# Reshaping a nanobody's interface with a YceI family protein

The starting design was a 122-residue nanobody directed at a YceI family protein from Streptosporangiaceae.

Target sequence: MDDYLIDPGRSTIRFRTRALFGLLPVRGTFMIGRGTISVRDPLEDSSVVVQIPAGTFTSGLRMRDRHVRAADFLDVHSHPTMSFRGRLPEQGQAPTALHGHLTVREVGRPLSLALLSVTSTDTLLTADATATIDRYAFGLTKGRCMAARHLKIAIQIVATRNT

Starting nanobody: QVQLQESGGGLVQAGGSLRLSCAASGSVSDLYRMGWYRQAPGKEREFVATITDGGSTNYADSVKGRFTISRDNAKNTVYLQMNSLKPEDTAVYYCAVVGLRVGGRISFNLYWGQGTQVTVSS

All structures and binding outcomes here were computed, not measured. Numbering is sequential along each chain.

The nanobody leaned mainly on its third binding loop, CDR3, which lay along a target strand and made backbone hydrogen bonds to the target's Val118 and Ser120. From there, the nanobody's Phe108 reached into a hydrophobic patch, while its framework residues Tyr37, Phe47 and Trp112 rested on the target loop spanning Gly92 to Thr96. Each trial made substitutions in the best nanobody so far, the parent.

## Trial 1

The substitutions were arginine 33 to serine, isoleucine 106 to glutamate, phenylalanine 108 to methionine and tyrosine 111 to glutamine. Arg33 had paired with target Glu44, Ile106 had contacted target Asp41 and Leu43, Phe108 had occupied the patch, and Tyr111 had grazed target Thr119.

Against the parent, the variant lost heavily on predicted affinity. No reliable pose emerged, but Glu106 may have been repelled by target Asp41.

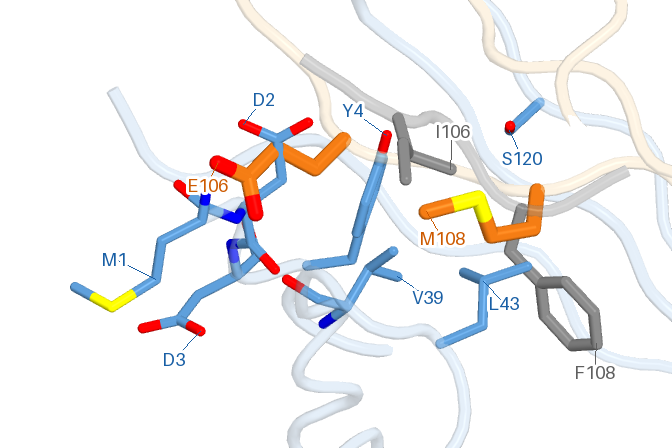
Phenylalanine 108 to methionine and isoleucine 106 to glutamate, overlaid on the parent's pose near target Val39 and Leu43, with old side chains gray, new ones orange and target residues blue. Each close-up shows one of several predicted models, with close polar atoms joined by dashes; the text goes by what most predictions agree on, which may be fewer bonds.

## Trial 2

This trial changed arginine 101 to asparagine, phenylalanine 108 to threonine, asparagine 109 to aspartate and leucine 110 to glutamine. Arg101 had brushed target Asp41, Phe108 had sat in the patch, and Asn109 and Leu110 had held target Val118 through Ser120.

The computed verdict for binding was severe impairment, with no dependable pose. Trading two hydrophobic side chains for polar ones probably sacrificed packing.

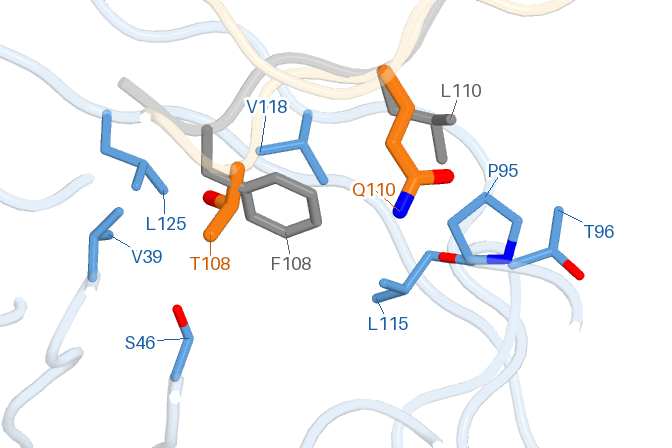
Phenylalanine 108 to threonine and leucine 110 to glutamine, overlaid on the parent's pose near target Val39, Leu115 and Val118.

## Trial 3

Arginine 33 to asparagine came with leucine 110 to aspartate. The old residues had contacted target Glu44 and Val118, respectively.

The pair left the nanobody a far weaker predicted binder, with its placement uncertain. Burying aspartate's charge against target Val118 would plausibly be costly, though that substitution was not tested alone.

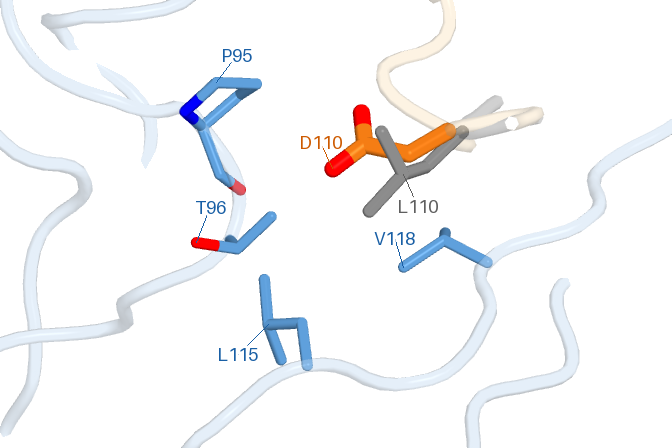
Leucine 110 to aspartate, overlaid on the parent's pose near target Leu115 and Val118.

## Trial 4

The substitutions were valine 28 to isoleucine, tyrosine 32 to phenylalanine, arginine 33 to proline and isoleucine 106 to valine. Val28 had lacked a lasting contact, Tyr32 and Ile106 had touched target Leu43, and Arg33 had paired with target Glu44.

Engineered into the parent, these greatly loosened predicted binding and gave no trustworthy pose. Three were conservative, so suspicion fell on proline, which might have distorted the first binding loop.

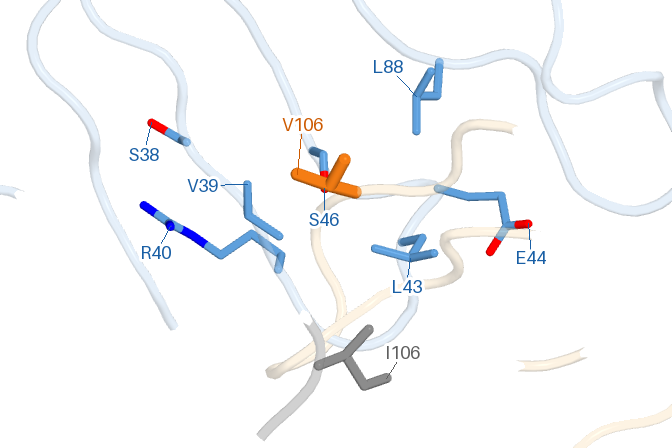
Isoleucine 106 to valine, overlaid on the parent's pose near target Val39 and Leu43.

## Trial 5

Arginine 33 to threonine and leucine 110 to tyrosine replaced the partners of target Glu44 and Val118.

Built from the parent, this variant was predicted to be much the weaker binder and could not be placed reliably. Tyrosine may have been too bulky beside the target strand, although its effect could not be separated from threonine's.

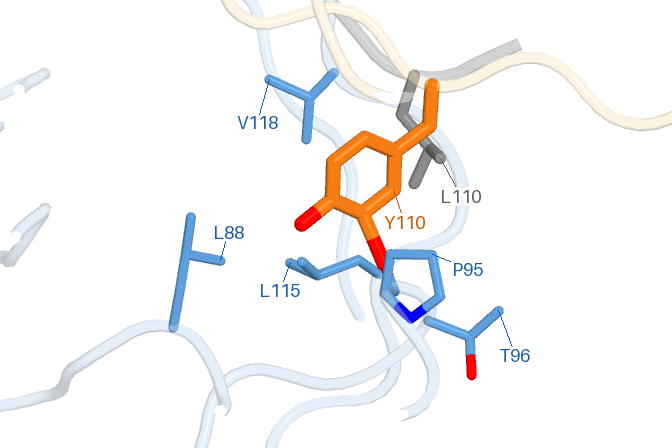
Leucine 110 to tyrosine, near target Thr96, Leu115 and Val118.

## Trial 6

This trial combined arginine 33 to proline, valine 102 to proline, phenylalanine 108 to tryptophan and asparagine 109 to lysine. Arg33 had paired with target Glu44, Val102 had grazed target Asp122, Phe108 had occupied the patch, and Asn109 had hydrogen-bonded to target Ser120.

The variant lost badly to the parent on modelled affinity. Two prolines could have misshaped the loops, but without a credible pose no single substitution could be blamed.

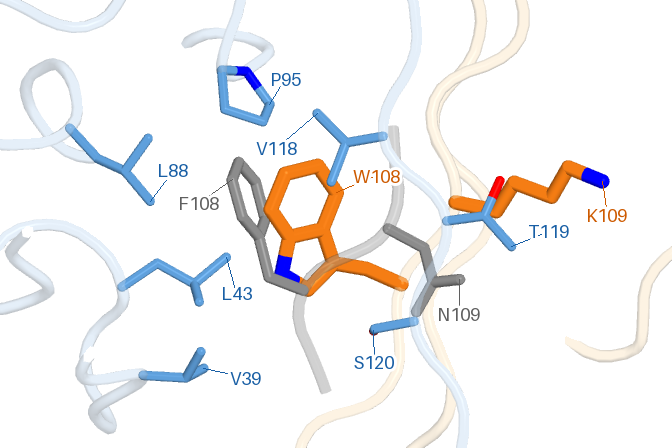
Phenylalanine 108 to tryptophan and asparagine 109 to lysine, near target Leu43, Val118 and Ser120.

## Trial 7

Isoleucine 106 to valine accompanied serine 107 to tyrosine. Ile106 had lain against target Asp41 and Leu43, while Ser107 had scarcely reached target Ser120.

The predicted verdict for binding was improvement, and this variant became the parent. Val106 kept the old contacts, while Tyr107 lay against target Thr121 and Asp122 and hydrogen-bonded to the latter. Elsewhere, nanobody Arg101 gained a salt bridge to target Asp41, and nanobody Tyr37 exchanged packing on target Ala94 for a hydrogen bond to the target's Gly92 backbone. Tyrosine's reach and hydroxyl likely helped, though neither substitution was isolated.

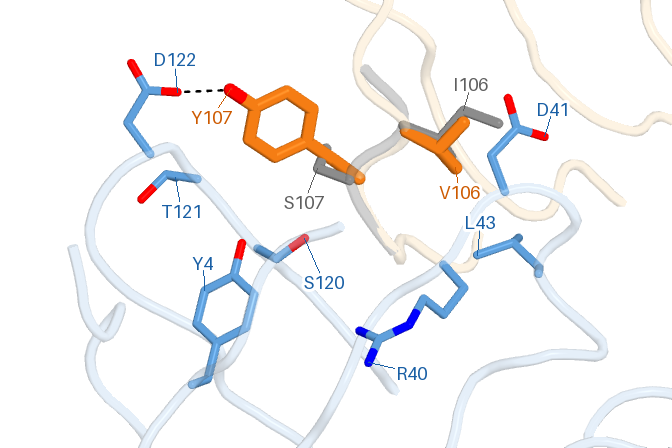
Isoleucine 106 to valine and serine 107 to tyrosine, near target Asp41, Leu43, Thr121 and Asp122.

## Trial 8

The substitutions were valine 98 to leucine and phenylalanine 108 to histidine. Val98 had skimmed target Leu43, while Phe108 had nestled among target Val39, Leu43, Leu88, Leu115 and Val118.

They left the nanobody a much weaker predicted binder, without a convincing pose. Histidine's smaller, polar ring probably suited those hydrocarbon neighbours poorly.

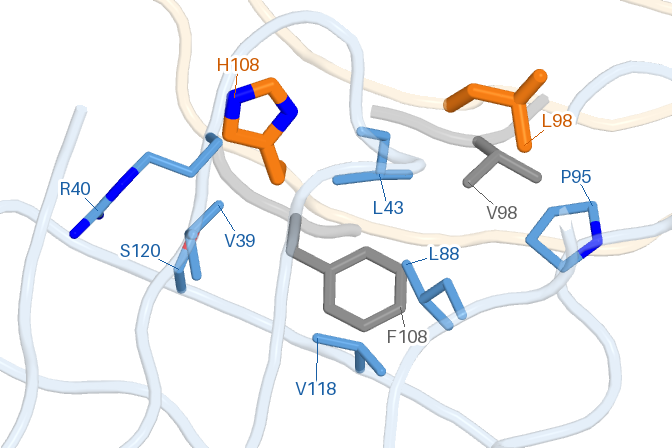
Phenylalanine 108 to histidine and valine 98 to leucine, near target Leu43, Leu88 and Pro95.

## Trial 9

Threonine 50 to valine joined tyrosine 107 to asparagine. Thr50 had lightly touched target Gln91 and Gly92, and Tyr107 had engaged target Thr121 and Asp122.

Introduced into the parent, the pair loosened predicted binding. Val50 gained packing against target Gly92 through Ala94, but Asn107 made only glancing contacts and lacked the hydrogen bond. Nanobody Tyr37 also changed partners, and nanobody Asn58 lost contact with target Gln91. These losses apparently outweighed the new packing.

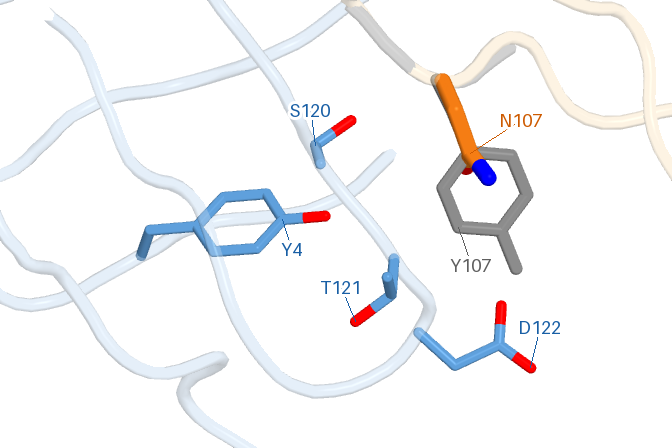
Tyrosine 107 to asparagine, near target Ser120, Thr121 and Asp122.

## Trial 10

Arginine 33 to lysine and arginine 105 to tryptophan altered residues salt-bridged to target Glu44 and Asp2, respectively. Arg105 had also sat near the like-charged target Arg161.

This variant was computed to be far the weaker binder, and its pose was unresolved. Losing the pairing with target Asp2 may have cost more than relieving the repulsion gained, though lysine could also have contributed.

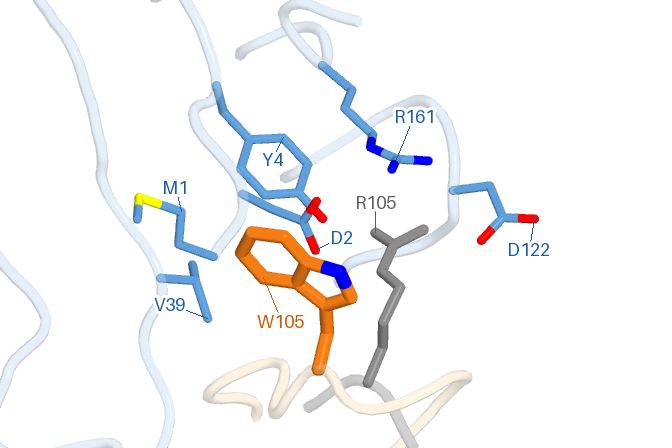
Arginine 105 to tryptophan, overlaid on the parent's pose near target Asp2 and Arg161.

## Trial 11

This trial changed tyrosine 32 to phenylalanine, threonine 50 to isoleucine, arginine 101 to histidine and asparagine 109 to serine. Tyr32 and Arg101 had made polar contacts with target Asp41, Thr50 had grazed target Gln91 and Gly92, and Asn109 had hydrogen-bonded to target Ser120.

Against the parent, the variant lost by a wide margin on predicted affinity. No reliable pose emerged, but removing both a hydroxyl and a positive charge beside target Asp41 plausibly hurt.

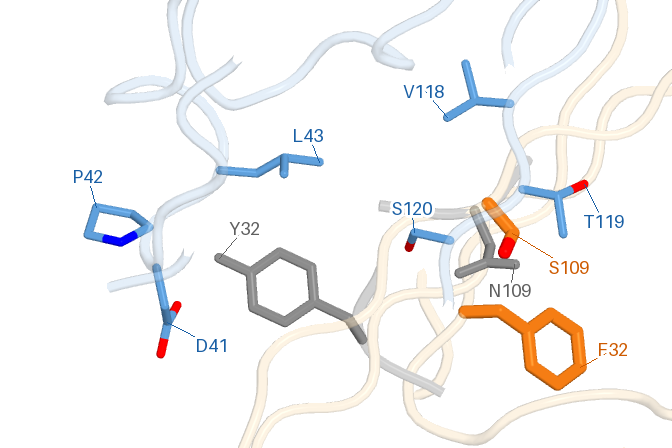
Asparagine 109 to serine and tyrosine 32 to phenylalanine, near target Asp41, Leu43 and Ser120.

## Trial 12

Tyrosine 107 to glycine came with leucine 110 to proline. Tyr107 had held target Thr121 and Asp122, and Leu110 had shared a backbone hydrogen bond with target Val118.

The modelled verdict for binding was severe impairment, with placement uncertain. Glycine has no side chain to pack and proline lacks a backbone amide hydrogen, so both could have undermined the fit along the strand.

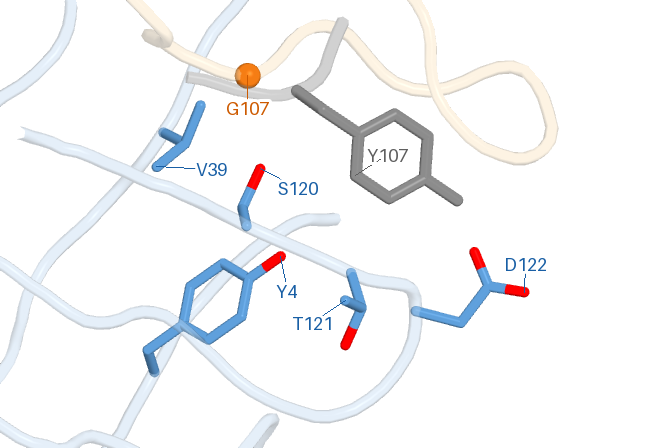
Tyrosine 107 to glycine, near target Thr121 and Asp122.

## Trial 13

The substitutions were tyrosine 32 to lysine and glycine 99 to histidine. Tyr32 had hydrogen-bonded to target Asp41 and leaned on target Leu43, which Gly99 had just reached.

They left the nanobody a weaker predicted binder. Neither new residue kept a stable contact, and the pose shifted, bringing nanobody Leu100 against target Leu43. Losing the tyrosine ring or crowding the space around glycine might explain the movement.

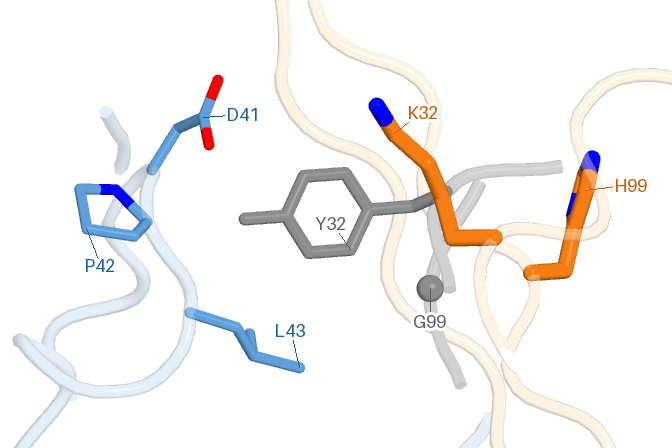
Tyrosine 32 to lysine and glycine 99 to histidine, near target Asp41, Pro42 and Leu43.

## Trial 14

Phenylalanine 108 to lysine and asparagine 109 to serine replaced the patch's occupant and a partner of target Thr119 and Ser120.

Engineered into the parent, they sharply loosened predicted binding and yielded no dependable pose. Lysine's charge would probably find no partner among the patch's valines and leucines.

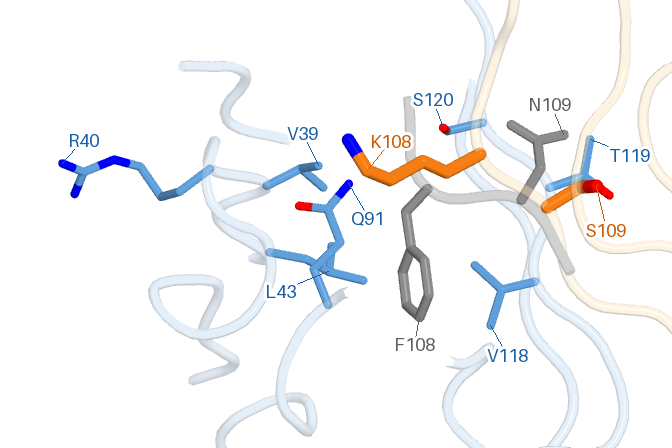
Phenylalanine 108 to lysine and asparagine 109 to serine, near target Val39, Leu43 and Ser120.

## Trial 15

This trial combined threonine 50 to isoleucine, valine 98 to isoleucine, tyrosine 107 to glutamine and asparagine 109 to arginine. Thr50 and Val98 had made only faint contacts, whereas Tyr107 and Asn109 had hydrogen-bonded to target Asp122 and Ser120, respectively.

Built from the parent, the variant was predicted to be the weaker binder. Both isoleucines met target Pro95, and Arg109 bonded to the target's Ser120 backbone, but Gln107 held only target Thr121. The added packing seemingly failed to offset lost contacts, including those to target Asp122 and Thr119.

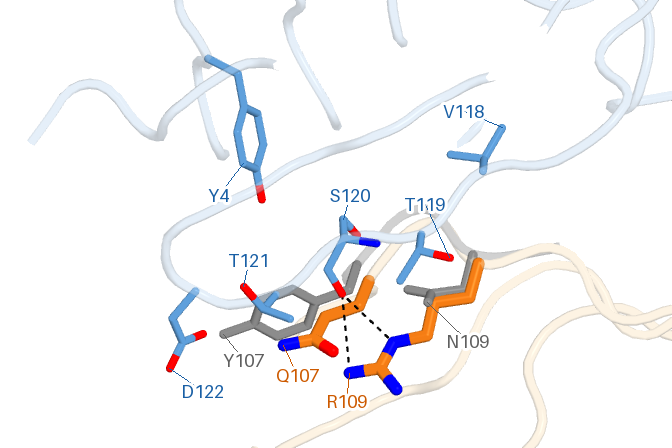
Tyrosine 107 to glutamine and asparagine 109 to arginine, near target Thr119 through Asp122.

## Trial 16

Tyrosine 32 to tryptophan and valine 98 to tryptophan enlarged two neighbours of target Leu43. Tyr32 had also hydrogen-bonded to target Asp41.

The variant lost to the parent on computed affinity. Trp32 kept the packing without the hydrogen bond, while Trp98 spread across target Leu43 and Gln93 through Pro95. Nanobody Tyr37 and Asn58 lost earlier contacts with that target loop, suggesting that the added bulk disturbed the surrounding fit.

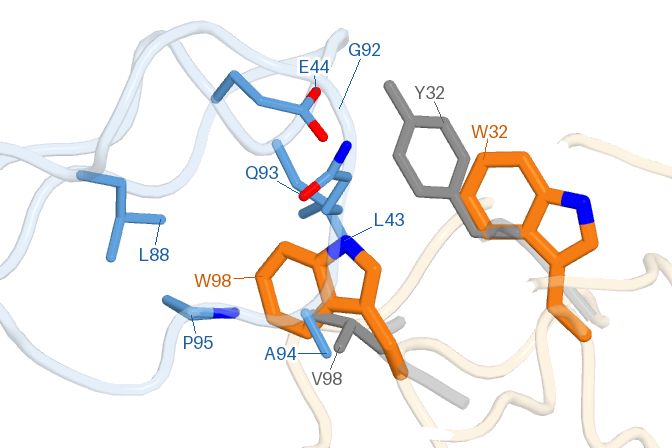
Valine 98 to tryptophan and tyrosine 32 to tryptophan, near target Leu43, Gln93 and Pro95.

## Trial 17

The substitutions were arginine 33 to threonine, serine 56 to leucine, valine 106 to isoleucine and phenylalanine 108 to tryptophan. Arg33 had paired with target Glu44, Ser56 had lacked a steady partner, Val106 had touched target Asp41 and Leu43, and Phe108 had occupied the patch.

The predicted verdict for binding was improvement, and all four were kept. Trp108 retained phenylalanine's contacts and also reached target Ile37 and Val48. Leu56 met target Gln91, and Ile106 kept valine's partners. Thr33 merely grazed target Pro95, while nanobody Tyr32 now hydrogen-bonded to target Glu44. Fuller hydrophobic packing probably helped, though no substitution was isolated. Thr33 and Trp108 had each appeared in poorly ranked variants, a reminder that a combination's result need not apply to each member.

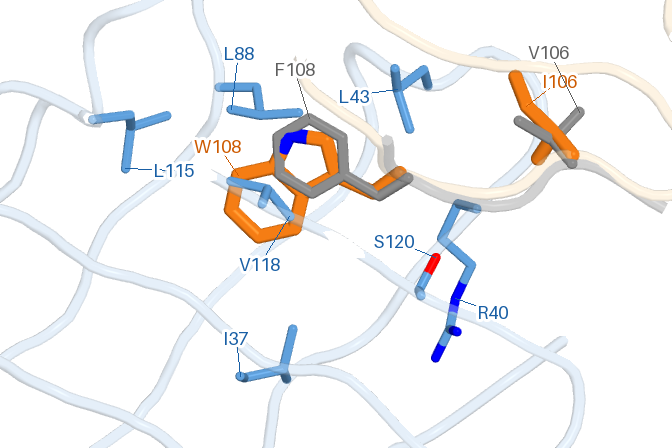
Phenylalanine 108 to tryptophan and valine 106 to isoleucine, near target Ile37, Leu43, Leu88 and Val118.

## The final design and what the predictions favor

The trial 17 variant was the best overall, predicted to bind far better than the start, with moderate confidence in its interface. It carried arginine 33 to threonine, serine 56 to leucine, serine 107 to tyrosine and phenylalanine 108 to tryptophan, with position 106 back at isoleucine.

Final nanobody: QVQLQESGGGLVQAGGSLRLSCAASGSVSDLYTMGWYRQAPGKEREFVATITDGGLTNYADSVKGRFTISRDNAKNTVYLQMNSLKPEDTAVYYCAVVGLRVGGRIYWNLYWGQGTQVTVSS

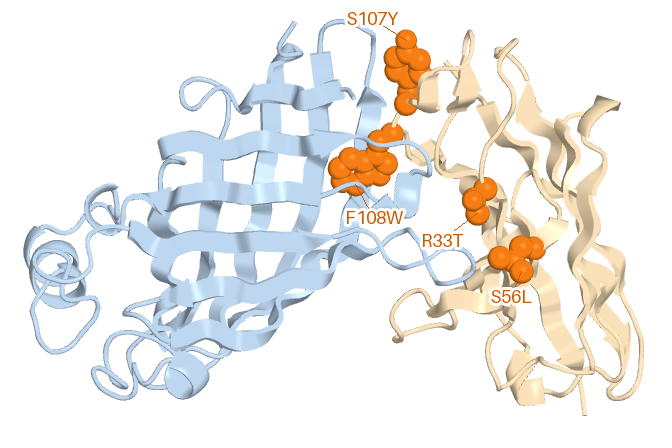
The whole final complex, with the target pale blue, the nanobody pale orange and side chains that differ from the start as orange spheres.

For this target, the predictions favor an interface carried by nanobody positions 106 to 110. At its centre, position 108 calls for a large hydrophobic aromatic, with tryptophan reaching more of the patch than phenylalanine. Around it they favor isoleucine or valine at 106 against target Leu43, tyrosine at 107 reaching target Asp122, asparagine at 109 bonding to target Ser120, and leucine at 110 against target Val118.

At the rim, they favor keeping the nanobody's Tyr32, Arg101 and Arg105 near the target's acidic residues. Leucine at 56 may add useful packing, while the salt bridge from position 33 was dispensable in the final combination. Although substitutions were always tested in groups, the predictions argue against polar or charged side chains at 108 and 110, smaller replacements for Tyr107, and prolines in the binding loops.